Engineer: The target is a leucine-rich repeat domain-containing protein from Chitinophagaceae.

Target sequence: MSSSLQHWWRQLEPQWQQAFSITAFQHTNEPTPDELAQLYATPALRFAGPSAPYPNMNFELTNLSGVEALQNLETLVVIFQKIETVKEVSRLKSLKHLFLYSNQVNSLNGIEALTALEMLYVQDNQISSFQQVEKLINLRELYINGNKIENLNGLTEEHAEKLQMFFCKPNDLLKQKEMLRVERELGIRCRSI

Starting minibinder: SMLEKRARELIVMIEELAEEADKLKREKDWPQFYKVLALYDMAVKALERTLNEIERRKRNGES

Co-folded model of the target and the binder:
């Protein structure tokens, strides 16, 4: 057990070792077996980059490889970083709350099986399609504003039961007609801040 | 002006969200804490856009 966790730690990219040292351990020495066990069991983690409003952290993450094995996560926050893809979260089936706003994400490939998701915050990225949420019917909150969305394909009548907050404005390419379609046909209100 | 009123409203909202975030952090209600931080971040961006528009109108002689 502990030697397996030490091996996992030593195989992490330097960027992820740094991020965990700052956010979880508050030291830069090799973590103890107890510290690694605690990290592995944690239900929640936050990594906010240096340009985030306070509180923020002095590191930049370019991928999600460091969280791929942390299957107990229910809440993951990786914001104001340089994330482009999210496929590493595909096995994190306990996730209920995923905050990935203010990154460089261009695709939501990888979230399709995260059926426990209740909150998905992906505003201020480069996303053009969110079909991947089609089966995520437990979503209560979905923020896709500040992206490259042209249509709202991905929303279904099943979403309307639980989806209380759907923020889709602004998206420069999103036409009023498409928002009216969703409101009229699905009963989902399209909001802006 | 309307934009200046909007800016003042956003400032109040930001302050209220910061106070709520401090409370939620002390309570360790992490999902709500991160939600409030996201709303805070959105309000800060909205204020920035509003102040930039006020400055643009002043530069162009608009009211």
């Amino acid at each position: 057990m502990s030697s397996s966790l030490q091996h996992w730690w030593r195989q992490l990219e330097p960027q992820w070792q740094q991020a965990f040292s700052i956010t979880a351990f508050q030291h830069t020495n090799e973590p103890t077996p107890d510290e690694l066990a605690q990290l592995y069991a944690t239900p929640a983690l936050r990594f906010a980059g240096p340009s985030a409003p306070y509180p923020n952290m002095n590191f930049e993450l370019t991928n999600l490889s460091g969280v791929e094995a942390l299957q107990n996560l229910e809440t993951l926050v990786v914001i104001f970083q340089k994330i482009e893809t999210v496929k590493e979260v595909s096995r994190l089936k306990s996730l209920k709350h995923l905050f990935l706003y203010s990154n460089q994400v261009n695709s939501l490939n990888g979230i399709e099986a995260l059926t426990a998701l209740e909150m998905l915050y992906v505003q201020d990225n480069q996303i053009s399609s969110f079909q991947q949420v089609e089966k995520l019917i437990n979503l209560r909150e979905l923020y896709i504003n500040g992206n490259k969305i042209e249509n709202l394909n991905g929303l279904t009548e099943e979403h309307a039961e639980k989806l209380q907050m759907f923020f889709c404005k602004p998206n420069d390419l999103l036409k009023q007609k498409e928002m009216l379609r969703v409101e009229r046909e699905l009963g989902i209100r399209c909001r802006s801040i | 002006s309307m934009l200046e009123k909007r800016a003042r409203e956003l400032i109040v909202m930001i302050e209220e969200l910061a106070e709520e975030a401090d409370k939620l952090k002390r309570e360790k209600d992490w999902p709500q804490f991160y939600k409030v931080l996201a709303l805070y971040d959105m309000a800060v961006k909205a204020l920035e856009r509003t102040l930039n528009e006020i400055e643009r109108r002043k530069r162009n002689g608009e009211s």

Analyst: Every structure and every verdict on binding here comes from computation, with nothing measured.

Engineer: The first variant changes the binder's second helix: M to L at position 42 and K to E at position 45. M42 packs on the target's Y143, F167 and I193, and K45 forms a salt bridge with its D124. Does the pair hurt binding?

Analyst: Yes, predicted binding drops. L42 keeps only Y143, while E45 loses the salt bridge and just grazes the target's F80. Shorter reach and a reversed charge could each contribute.

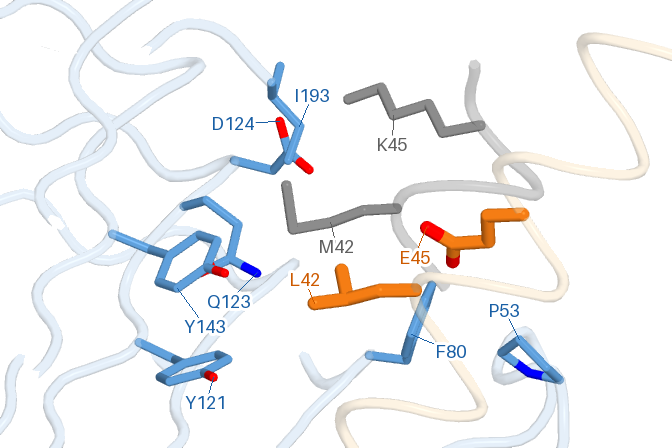
M to L at position 42 and K to E at position 45 near the target's F80, D124, Y143 and I193, with old side chains gray, new ones orange and target residues blue. Each close-up shows one of several predicted models, with close polar atoms joined by dashes; the discussion ignores those that don't recur across predictions.

Engineer: Could K to H at position 25 boost binding? K25 is in the first helix, with no lasting target contact.

Analyst: Yes, binding is predicted to improve, making this the running best. H25 has no lasting contact either. Elsewhere, the binder's K35 gains the target's Y121 and K45 hydrogen-bonds to its S102, but the binder's D41 loses a hydrogen bond to the target's Y101 and sits near its D124. These mixed changes don't clearly explain the gain.

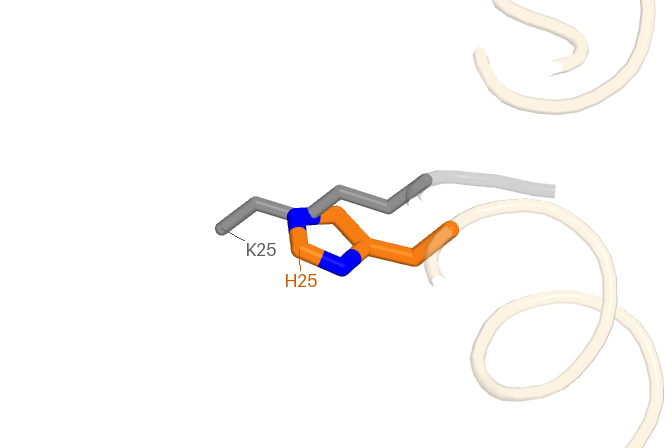
K to H at position 25, with no target residue close enough to draw.

Engineer: K35, in the second helix, packs on the target's Y121 and E141 and forms a salt bridge with the latter. If I introduce K to R at position 35, does binding go down?

Analyst: Yes, it drops in the prediction. R35 keeps the salt bridge but loses Y121. Lysine probably offers a fit against that ring as well as a charge.

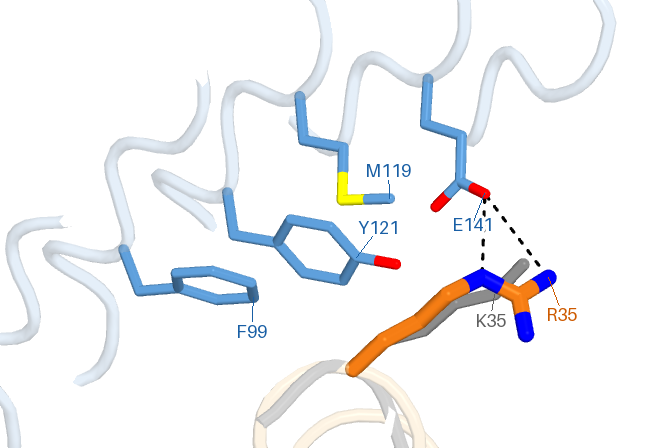
K to R at position 35, near the target's F99, M119, Y121 and E141.

Engineer: Now combine K to R at position 35 with M to N at position 42. K35 has those same partners, and M42 lies against the target's Q123, Y143, F167 and I193. Does that weaken binding?

Analyst: Yes, the predicted loss is large, and the binder shifts. R35 moves onto the target's F99 and M119, without its salt bridge. N42 touches Y121 and Y143 and hydrogen-bonds to Q123, but leaves F167 and I193. Disturbing both sites probably unseats the helix.

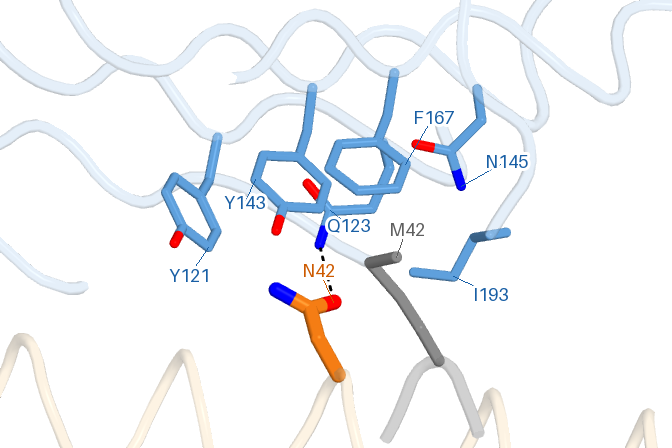
M to N at position 42, near the target's Y121, Q123, Y143, F167 and I193.

Engineer: Could M to N at position 42 help alone, in place of methionine's packing on that patch?

Analyst: No, it is predicted to reduce binding, though less than the pair does. The pose shifts again. N42 hydrogen-bonds to the target's Q123 and, through the backbone, Y101, but loses Y143, F167 and I193. The binder's M13 also leaves I193. New hydrogen bonds apparently cannot replace a long nonpolar chain spanning this patch.

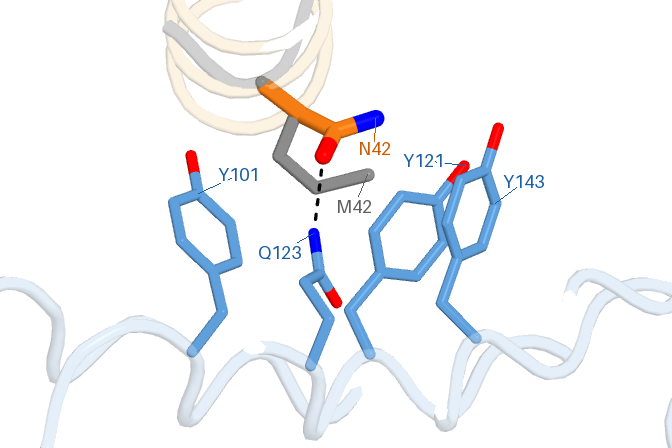
M to N at position 42, with the old binder laid onto the new pose, near the target's Y101, Y121, Q123 and Y143.

Engineer: K45 hydrogen-bonds to the target's S102 and pairs with its D124. With K to R at position 45, does binding fall?

Analyst: Yes, the modelled fall is steep. Yet R45 keeps both interactions and adds packing on D124, so the contacts don't explain it. Preserving a charge does not guarantee a harmless substitution.

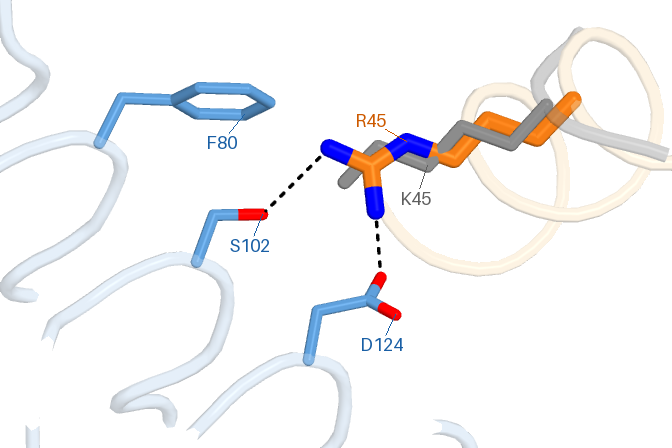
K to R at position 45, near the target's F80, S102 and D124.

Engineer: Next come Y to W at position 34 and M to L at position 42. Y34, in the second helix, rests on the target's R46, T75, V77 and F99, and M42 covers its usual patch. Do these harm binding?

Analyst: Yes, predicted binding is far worse, and the binder cannot be placed reliably enough to read contacts. Tryptophan may be too bulky against the target's strands, but the leucine could share the blame.

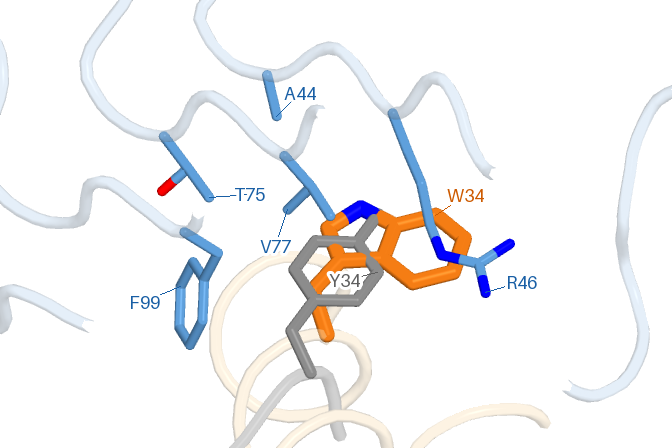
Y to W at position 34, near the target's R46, T75, V77 and F99.

Engineer: Could A to L at position 38 with L to M at position 39 strengthen binding? In mid-helix, A38 touches the target's Y101 and Y121, and L39 its Y143.

Analyst: No, binding is expected to be much weaker, again with no trustworthy placement. Alanine probably lets the helix lie close to the tyrosines, where leucine would crowd them, though neither substitution is tested alone.

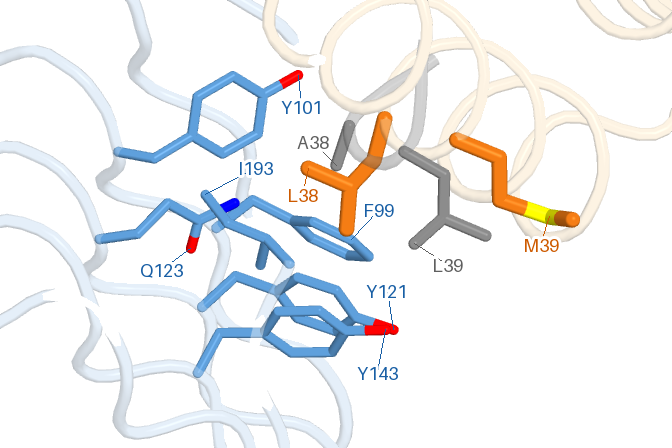
A to L at position 38 and L to M at position 39, near the target's Y101, Y121 and Y143.

Engineer: One turn along, D41 packs on the target's F80 and Y101, close to its D124. If I introduce D to L at position 41, does binding go down?

Analyst: No, it goes up in the prediction, and this becomes the running best, with H25 retained. L41 packs on the target's P53, F80 and Y101. Leucine likely suits these rings better, and it removes a negative charge beside D124. The binder's W30 also gains the target's R46.

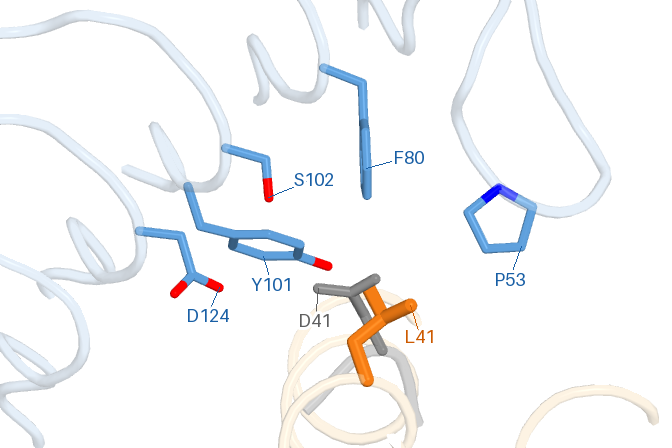
D to L at position 41, near the target's P53, F80, Y101 and D124.

Engineer: Take L to F at position 37 with K to R at position 45. L37 touches the target's P53 loop, and K45 pairs with its D124. Does this variant hurt binding?

Analyst: Yes, computed binding is weaker. F37 adds the target's F80 and Y101, and R45 keeps the salt bridge, while a few contacts elsewhere disappear. The arginine is a suspect, having fared badly alone, so phenylalanine's own effect remains open.

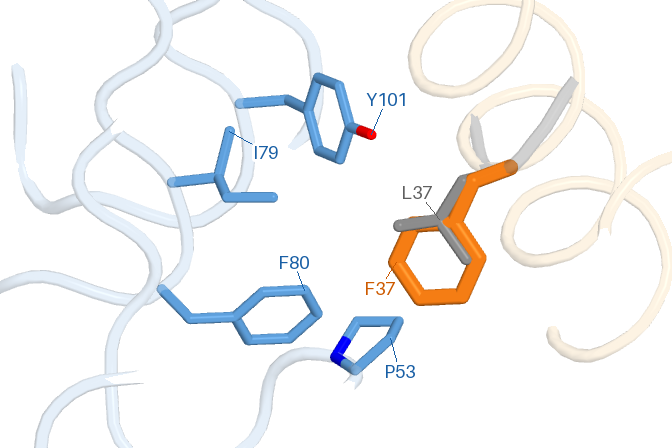
L to F at position 37, near the target's P53, I79, F80 and Y101.

Engineer: Early in the second helix, P31 touches the target's H97 and F33 its P55. Could P to V at position 31 with F to E at position 33 boost binding?

Analyst: Yes, the prediction improves, and both join the running best. V31 touches H97 and adds the target's M119, while E33 only brushes its Y54. The binder's W30 gains the target's A44 and L45. Better packing at this end may outweigh the lost ring, but the credit cannot be divided.

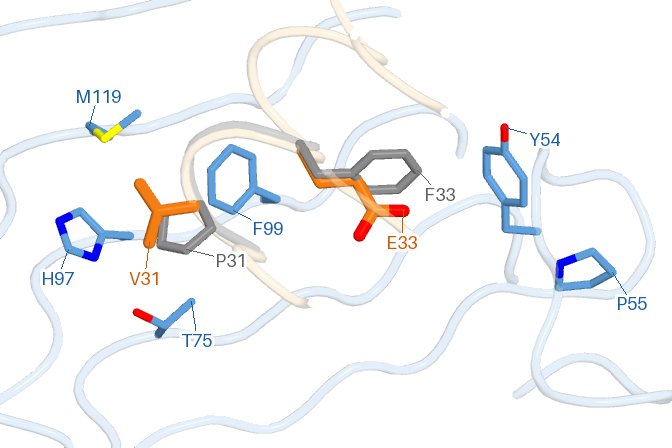
P to V at position 31 and F to E at position 33, near the target's Y54, P55, H97 and M119.

Engineer: R6, in the first helix, hydrogen-bonds to the backbone of the target's I193, and R49, in the second, packs on its P170. With R to Q at position 6 and R to P at position 49, does binding drop?

Analyst: Yes, it is predicted to drop. Neither new residue holds a steady target contact. Glutamine may lack the reach, and proline tends to disrupt helices, so either could matter.

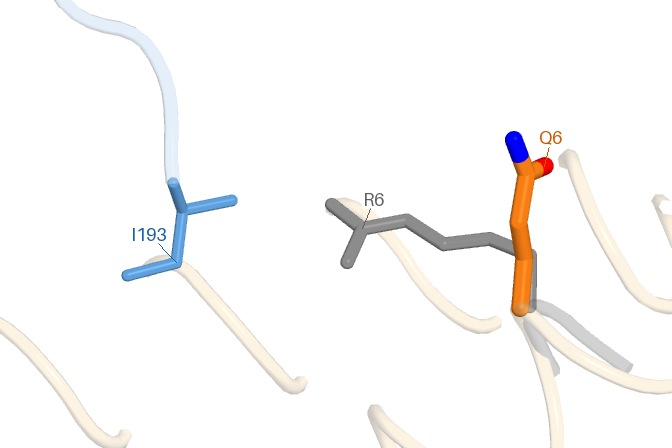
R to Q at position 6, near the target's I193.

Engineer: Y34 now packs on the target's R46, V77, I79 and F99, with hydrogen bonds to R46 and, through the backbone, Y101. Does Y to E at position 34 impair binding?

Analyst: Yes, modelled binding is weaker. E34 forms a salt bridge with R46, hydrogen-bonds to Y101 and still touches V77 and F99, but loses I79. A carboxylate is probably a poor replacement for a ring on this largely nonpolar surface.

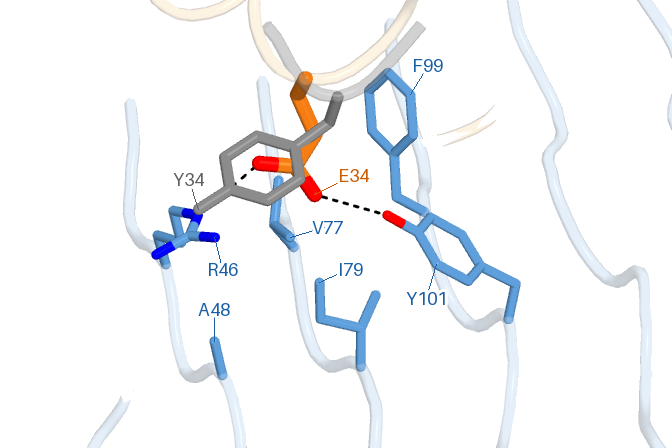
Y to E at position 34, near the target's R46, V77, I79, F99 and Y101.

Engineer: L41 sits against the target's F80 and Y101. Could L to R at position 41 improve binding?

Analyst: No, the prediction worsens. R41 keeps only F80 and makes no salt bridge with the target's nearby D124. Leucine outperforms both charges tried, suggesting that nonpolar packing matters most here.

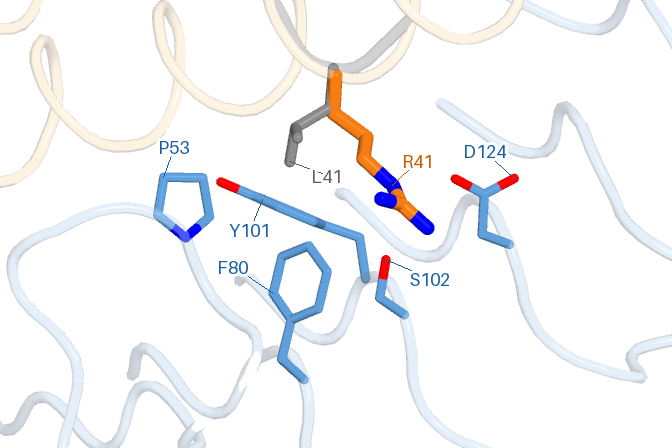
L to R at position 41, near the target's F80, Y101 and D124.

Engineer: H25 now touches the target's Y54. If I introduce H to V at position 25, does binding go down?

Analyst: No, predicted binding holds about steady, and the running best keeps histidine. V25 touches the target's P55 instead, and the binder's D22 loses its hydrogen bond to Y54. This edge seems to accept either uncharged residue.

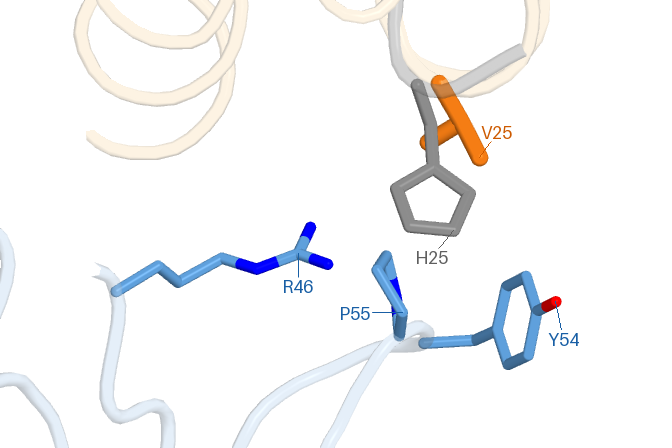
H to V at position 25, near the target's R46, Y54 and P55.

Engineer: Consider K to L at position 35 with R to W at position 49. K35 lies across the target's F99, M119 and Y121 and pairs with its E141, while R49 touches its P170. Do these hurt binding?

Analyst: Yes, the predicted loss is large. L35 keeps only Y121, and W49 finds no stable partner. Losing the salt bridge and its surrounding packing is a plausible cause, though position 49 may contribute.

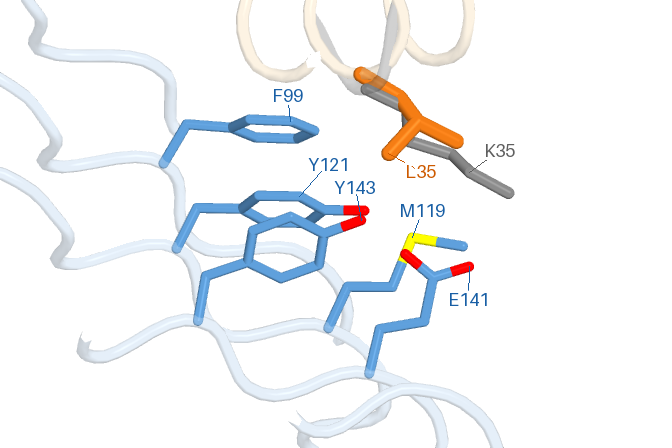
K to L at position 35, near the target's F99, M119, Y121 and E141.

Engineer: Which design comes out best overall?

Analyst: The one carrying K to H at position 25, P to V at position 31, F to E at position 33 and D to L at position 41. It is predicted to bind far better than the start, with a confidently modelled interface.

Final sequence: SMLEKRARELIVMIEELAEEADKLHREKDWVQEYKVLALYLMAVKALERTLNEIERRKRNGES

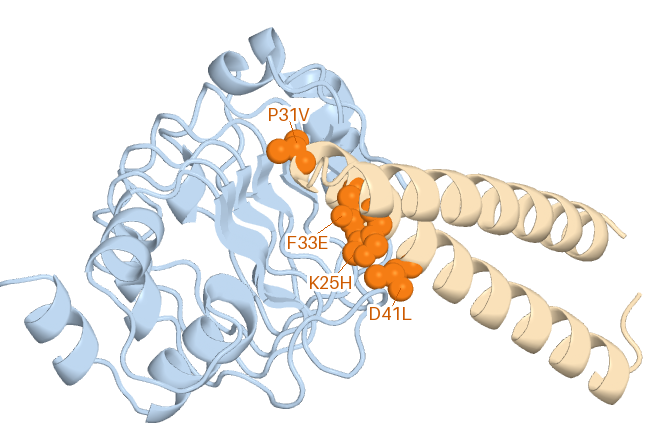
The final complex, with the target pale blue, the binder pale orange and side chains that differ from the start as orange spheres.

Engineer: What does this target want from a binder?

Analyst: The predictions favor a helix laid across the target's aromatic-rich strands, with nonpolar packing flanked by charge pairs. The binder's second helix carries most of it: tyrosine at 34 on the target's R46, V77, I79 and F99, leucine at 41 on its F80 and Y101, and a long methionine at 42 across its Y143, F167 and I193. Lysines at 35 and 45 meet the target's E141 and D124, and arginine does worse at both.

On less direct evidence, the predictions favor a small residue at 38, valine at 31 together with glutamate at 33, and keeping the arginines at 6 and 49. Position 25 accepts histidine or valine. They argue against either charge at 41, glutamate at 34 and a short polar residue at 42, and suggest caution with extra bulk at 34 or 38.